# Reading a nanobody interface on a fungal CAP-Gly domain

The target was a CAP-Gly domain-containing protein from Mucor circinelloides f. lusitanicus, and the binder was a 125-residue nanobody. All structures and binding effects described here were computed, not measured.

Target sequence: MHKRVQLTRRPTLTVGTVEFIGHVEFADGVWIGVELDRRVGKNDGSVDGHRYFTSSPNRGVFVRPEDISLVV

Starting nanobody: QVQLQESGGGLVQAGGSLRLSCAASGRTFDDYVYGWFRQAPGKEREFVAAIHWDYDATKYVDSVKGRFTISRDNSKNTVYLEMNSLKPEDTAVYYCGARRRGRRRRMTVETVDYWGQGTQVTVSS

Backbone model:
């Protein structure tokens, strides 16, 4: 499911496409992997060598479900 | 490499709170995943909590969820463990551990690369 979302904890409009939903190895709980439209992320879809999705460097980010909202 | 120094342990009554600190010295604070472990008398060292980069990217052992909070302050190169609602079974030596990022490894006693010296926490009933 490739929903469009914005990150609600960023100071400027930051939008991307959901590429992953699920549990991860690096933290508790459900995480959302987002491929951002701009290179303002933290990763390429992998963390500690574990690949959850694929993006260009610094376009990937993992956020909590409560920290995104859908965009139309 | 990184050197770790814990502080903040002590004696506290059940239901009380303590905040542990782990000061990391070195130029590469951001190259590591940090965690807290504990070792009670006669028991093996066990995982308590880990933090990747953000206050939301945390992992806890089930017995401390909702009571303990791990956090980090990158400006001070310091990791914290806020312990609330302490119980006698939380009595242990608490160790800070650091594991290098970028490897497919969980934060466990076996994957920690550097340890601190430990700080004693004693919870009386």

Residues are numbered sequentially along each chain, without an antibody numbering scheme.

The starting design sat mainly on target loops. In the binder's CDR2, His52 lay against target Phe26 and Val47 and hydrogen-bonded to Asp48. Binder Ala57 rested on Phe26 and Trp31, and Lys59 on Ala27 and Asp28. The backbones of binder Thr58 and framework Tyr60 hydrogen-bonded to Asp28.

From CDR3, Arg99 and Arg106 formed salt bridges with target Asp48 and Glu25, respectively. Binder Arg104 lay against Gly49 and shared a backbone hydrogen bond with Asp48.

Each variant was built on and compared with the best design so far, called the template. All mutations are in the binder.

## 1. R103Y

Arg103 in CDR3 only grazed target Asp48. Replacing it with tyrosine was predicted to be harmful, and the starting design remained the template. No reliable binding pose emerged. Losing a positive charge near an aspartate may have mattered, although so faint a contact explains little.

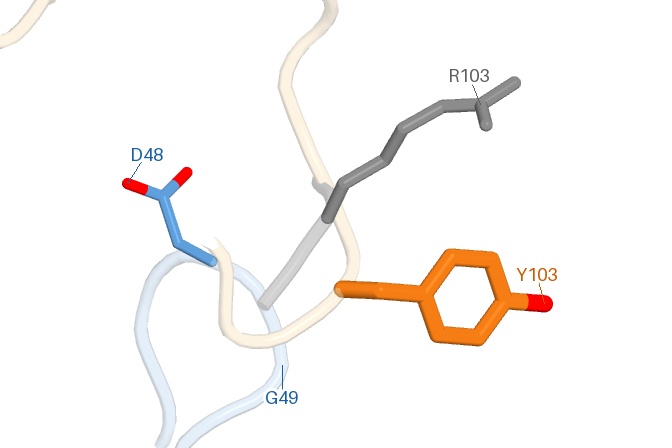
R103Y near target Asp48 and Gly49, with the old side chain gray, the new one orange and target residues blue. The close-ups each come from a single predicted structure, whose polar contacts are dashed; the discussion ignores those that don't recur across predictions.

## 2. W53K + R101Y + R103Y

Trp53 in CDR2 had no consistent target contact, while Arg101 and Arg103 in CDR3 brushed target Asp48. This variant scored far above the starting design and became the template.

Tyr101 lay against Asp48 and hydrogen-bonded to its backbone, whereas Lys53 and Tyr103 remained peripheral. Binder His52 added packing on Asp48 and a hydrogen bond to the Phe26 backbone. Binder Asp54 reached Val47, and Ala57 left Trp31. Tyr101 is a plausible contributor, but was never tested alone. R103Y, unfavorable by itself, was carried forward in this combination.

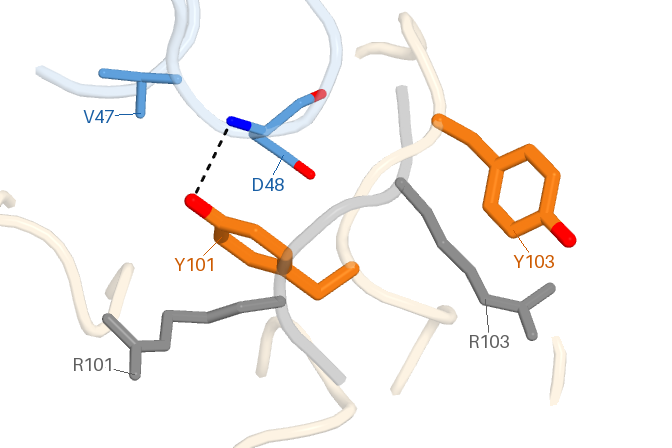
R101Y and R103Y with target Val47 and Asp48.

## 3. H52R + R99K + R106K

His52 packed against and hydrogen-bonded to both target Phe26 and Asp48, while Arg99 and Arg106 paired with Asp48 and Glu25. The mutations were predicted to be severely damaging and were discarded. The complex could not be modelled convincingly. Arginine may be too long for the histidine's place, or lysine may reach Asp48 poorly from position 99.

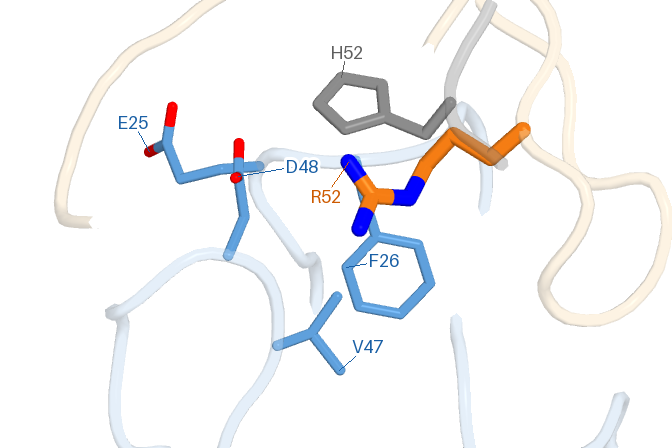
H52R with target Glu25, Phe26, Val47 and Asp48.

## 4. R104G

In the template, CDR3 Arg104 leaned on target Gly49 and His50. Removing its side chain was predicted to be helpful, and Gly104 was kept. The glycine formed a backbone-to-backbone hydrogen bond with Asp48, a contact that Arg104 had made in the starting design. Its small size and flexibility probably let the loop settle against the target's main chain.

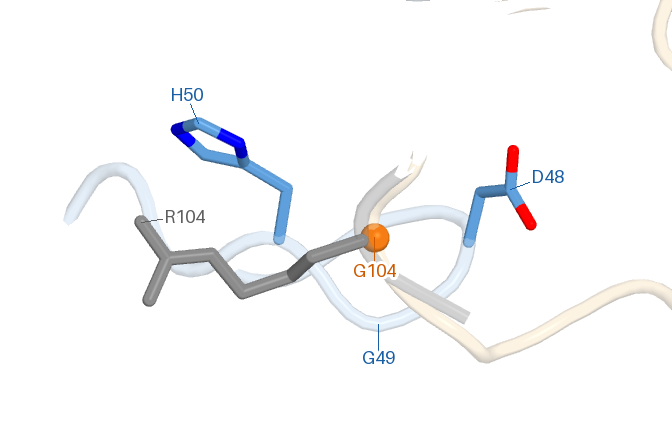
R104G with target Asp48, Gly49 and His50.

## 5. A57P

Ala57 in CDR2 nestled against target Phe26 and Ala27. The proline variant scored far below the template, which stayed unchanged, and it had no dependable pose. Proline restricts the backbone and lacks an amide hydrogen, so it may have distorted the stretch that bonds to target Asp28.

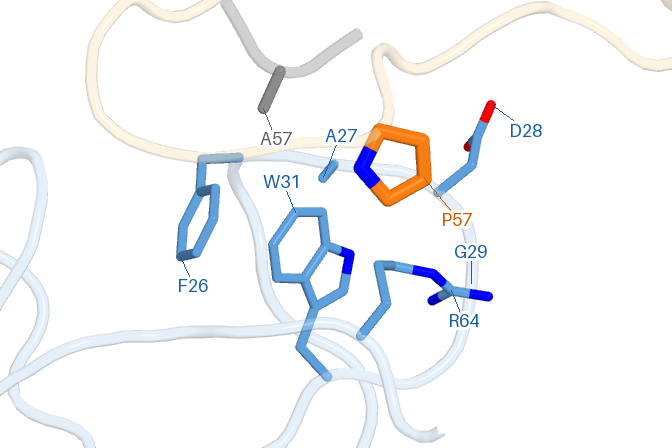
A57P, laid onto the template's pose, near target Phe26, Ala27, Asp28 and Trp31.

## 6. V33I + Y101F + R105S

Val33 in CDR1 and Arg105 in CDR3 made only glancing contact with target Asp48, while Tyr101 lay against it and bonded to its backbone. The variant was predicted to bind much more weakly and was dropped. Its placement was uncertain. Phenylalanine lacks tyrosine's hydroxyl, which could have cost that bond, but the other mutations may share the blame.

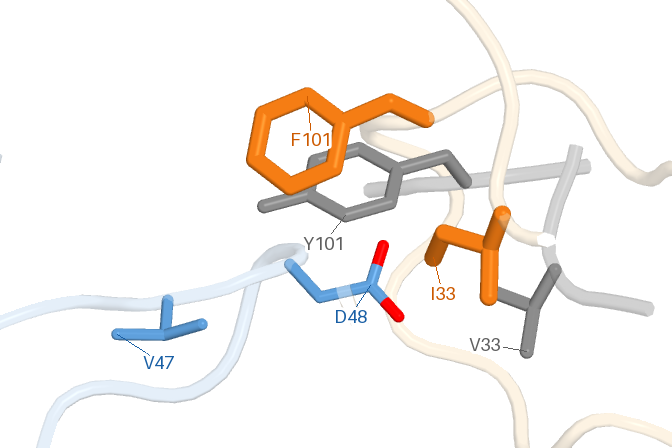
Y101F and V33I with target Val47 and Asp48.

## 7. A57T + T58V + Y101S

Ala57 touched target Phe26 and Ala27, Thr58 shared a backbone hydrogen bond with Asp28, and Tyr101 engaged Asp48. Together, the mutations were predicted to be very harmful, so the template stood. No clear pose was found. Branched threonine may have crowded position 57, and serine may have been too short to replace the tyrosine.

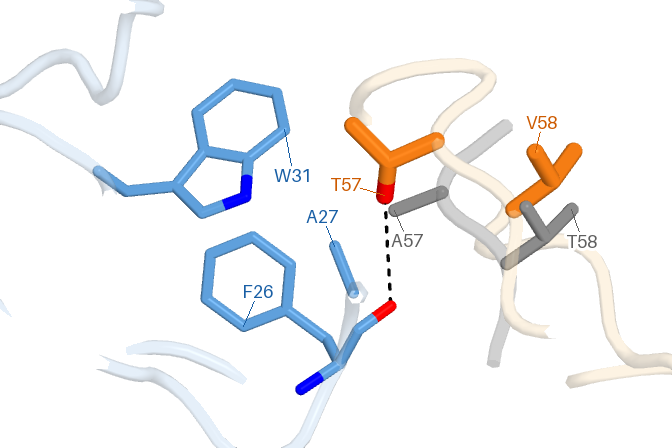
A57T and T58V with target Phe26, Ala27 and Trp31.

## 8. D54E + K59D + Y103W

Asp54 rested on target Val47, Lys59 stretched along Phe26, Ala27 and Asp28, and Tyr103 skimmed Asp48 and Gly49. This combination scored well below the template and was set aside, with no credible pose. Charge repulsion is one possible cause, since K59D put an acid near target Glu25 and Asp28, though the mutations were not separated.

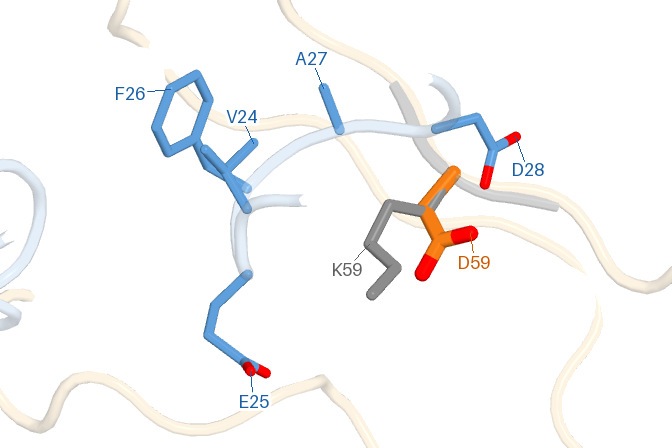
K59D beside the target stretch from Val24 to Asp28.

## 9. Y101K + G104Y + R106Y

Tyr101 and Gly104 both bonded to the backbone of target Asp48, and Arg106 paired with Glu25. Much weaker binding was predicted, and the template was retained. The variant's position on the target was unresolved. Bulk at 104 may have pushed CDR3 away, while the other mutations removed an aromatic ring and a salt-bridge partner.

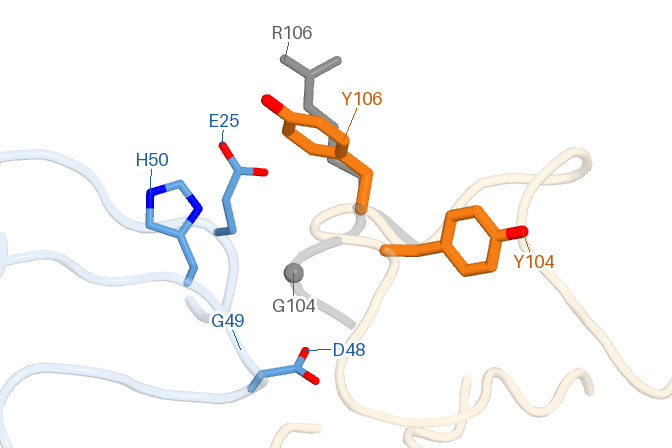
G104Y and R106Y, laid onto the template's pose, with target Glu25, Asp48, Gly49 and His50.

## 10. R106K

Arg106 in CDR3 formed a salt bridge with target Glu25. With lysine there, the nanobody was predicted to bind more tightly, and this became the template.

Lys106 lay against Glu25 without a salt bridge, and the backbone of binder Arg105 gained a hydrogen bond to His50. The slimmer side chain may have let the loop shift while keeping a positive charge near the acid. The result also suggests that variant 3 suffered mainly from H52R, R99K or both.

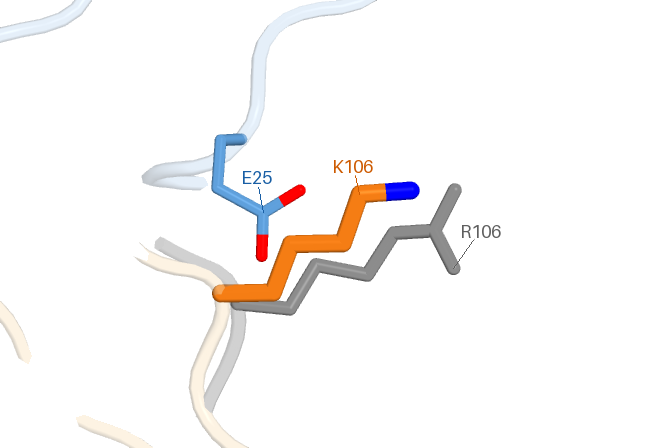
R106K with target Glu25.

## 11. V33K + R99H + K106N

Val33 lightly touched target Asp48, Arg99 formed a salt bridge with it, and Lys106 lay against Glu25. These mutations were predicted to be highly damaging and were not kept. No trustworthy pose resulted. Histidine and asparagine are shorter and largely uncharged, so they probably suited the target's acids less well, though V33K could also have contributed.

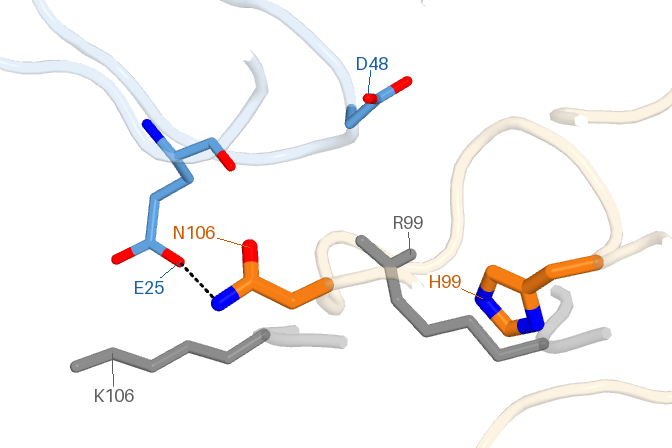
K106N and R99H with target Glu25 and Asp48.

## 12. Y55F + Y101P + K106G

Tyr55 in CDR2 sat among target Phe26, Trp31, Lys42, Val61 and Phe62, hydrogen-bonding to Asn43 and the Phe62 backbone. Tyr101 engaged Asp48, and Lys106 touched Glu25. The variant scored far below the template and was discarded. With no settled pose and changes at separate parts of the interface, the cause could not be assigned.

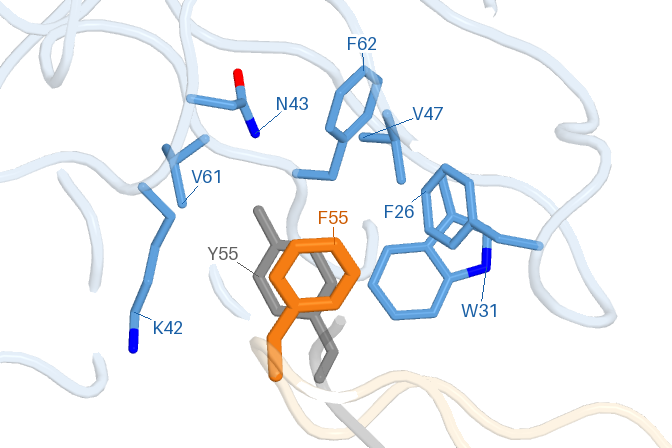
Y55F with target Phe26, Trp31, Lys42, Asn43, Val47, Val61 and Phe62.

## 13. Y55F

This mutation removed only the hydroxyl of Tyr55, the residue that occupied the target's largely hydrophobic pocket and bonded to Asn43 and Phe62. It was predicted to be very harmful, so tyrosine stayed.

Phe55 still touched Phe26, Lys42, Val61 and Phe62, but lost the hydrogen bonds and the Trp31 contact. The bond from binder Arg105 to His50 also disappeared. The hydroxyl apparently anchored the ring by satisfying polar groups in the pocket.

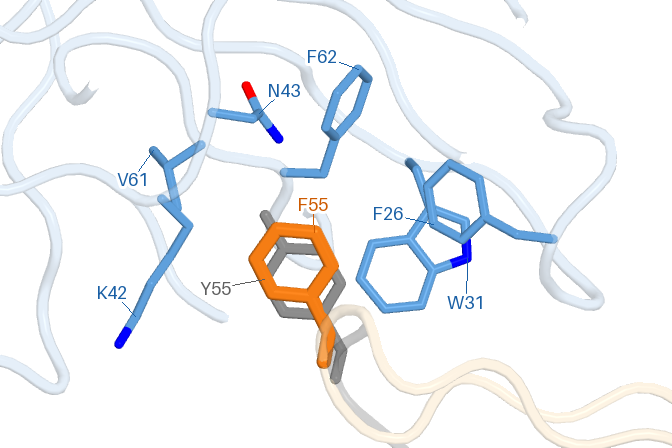
Y55F with target Phe26, Trp31, Lys42, Asn43, Val61 and Phe62.

## 14. Y55F + Y101P + G104R

Tyr55 filled the pocket beside target Phe62, while Tyr101 and Gly104 held the Asp48 backbone. The variant was predicted to bind far more weakly, leaving the template in place. It could not be positioned reliably. Y55F was already costly alone, and proline at 101 or renewed bulk at 104 may also have disturbed CDR3.

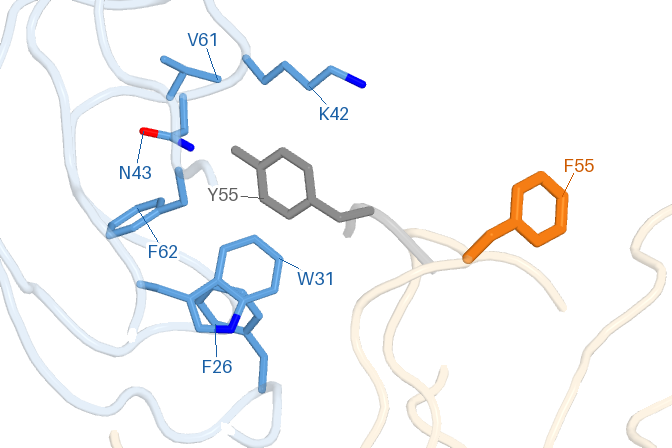
Y55F, laid onto the template's pose, with target Phe26, Trp31, Lys42, Asn43, Val61 and Phe62.

## 15. R105D

Arg105 in CDR3 hydrogen-bonded to target His50 through its backbone. Aspartate there was predicted to be damaging and was not adopted. Asp105 made no lasting contact, although binder Tyr103 gained a backbone hydrogen bond with Asp48. A negative charge near that target acid may have shifted the loop.

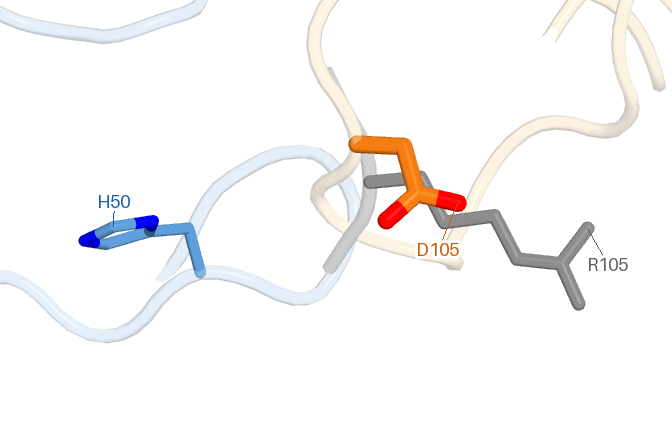
R105D with target His50.

## 16. T58Y

Thr58 in CDR2 shared a backbone hydrogen bond with target Asp28. The tyrosine variant scored far below the template and was discarded. Tyr58 preserved that bond, while the bond from binder Arg105 to His50 was lost. These contacts do not readily explain so large a drop.

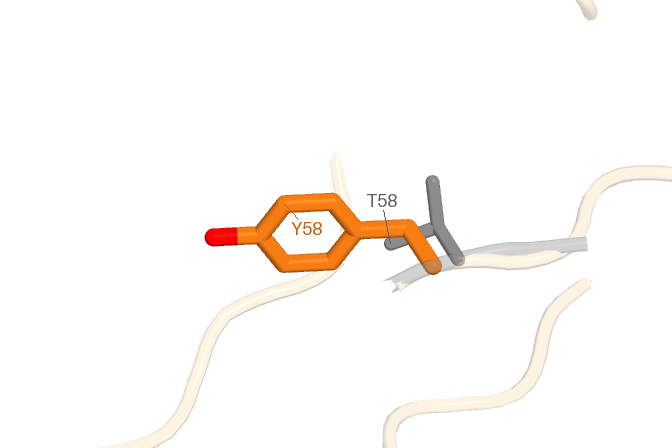
T58Y, with no target residue close enough to be drawn.

## The final design and what the target wants

Variant 10 was the best overall, carrying W53K + R101Y + R103Y + R104G + R106K. It scored far above the starting design, and its predicted interface was moderately confident.

Final nanobody: QVQLQESGGGLVQAGGSLRLSCAASGRTFDDYVYGWFRQAPGKEREFVAAIHKDYDATKYVDSVKGRFTISRDNSKNTVYLEMNSLKPEDTAVYYCGARRYGYGRKMTVETVDYWGQGTQVTVSS

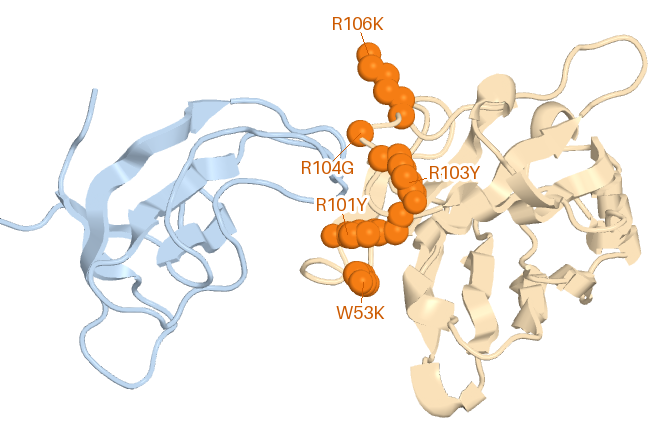
The final complex, with the target pale blue, the binder pale orange and side chains that differ from the start as orange spheres.

The predictions favor tyrosine at binder position 55, with its ring among target Phe26, Trp31, Val61 and Phe62 and its hydroxyl available for hydrogen bonding. They also favor small Ala57 against Phe26, and Thr58 in the stretch whose backbone meets Asp28.

Target Asp48 was the other center of the interface, held by binder His52, Arg99, Tyr101 and the backbones of Gly102 and Gly104. Glycine was preferred at 104, arginine at 105 and lysine at 106, beside Glu25. Support for His52, Arg99, Tyr101 and Lys59, which lay along target Glu25 to Asp28, is less direct because those positions changed only in combinations.

The predictions argue against losing the hydroxyl at 55, placing proline at 57, adding bulk at 58 or 104, and putting an acid at 105 or, more tentatively, at 59.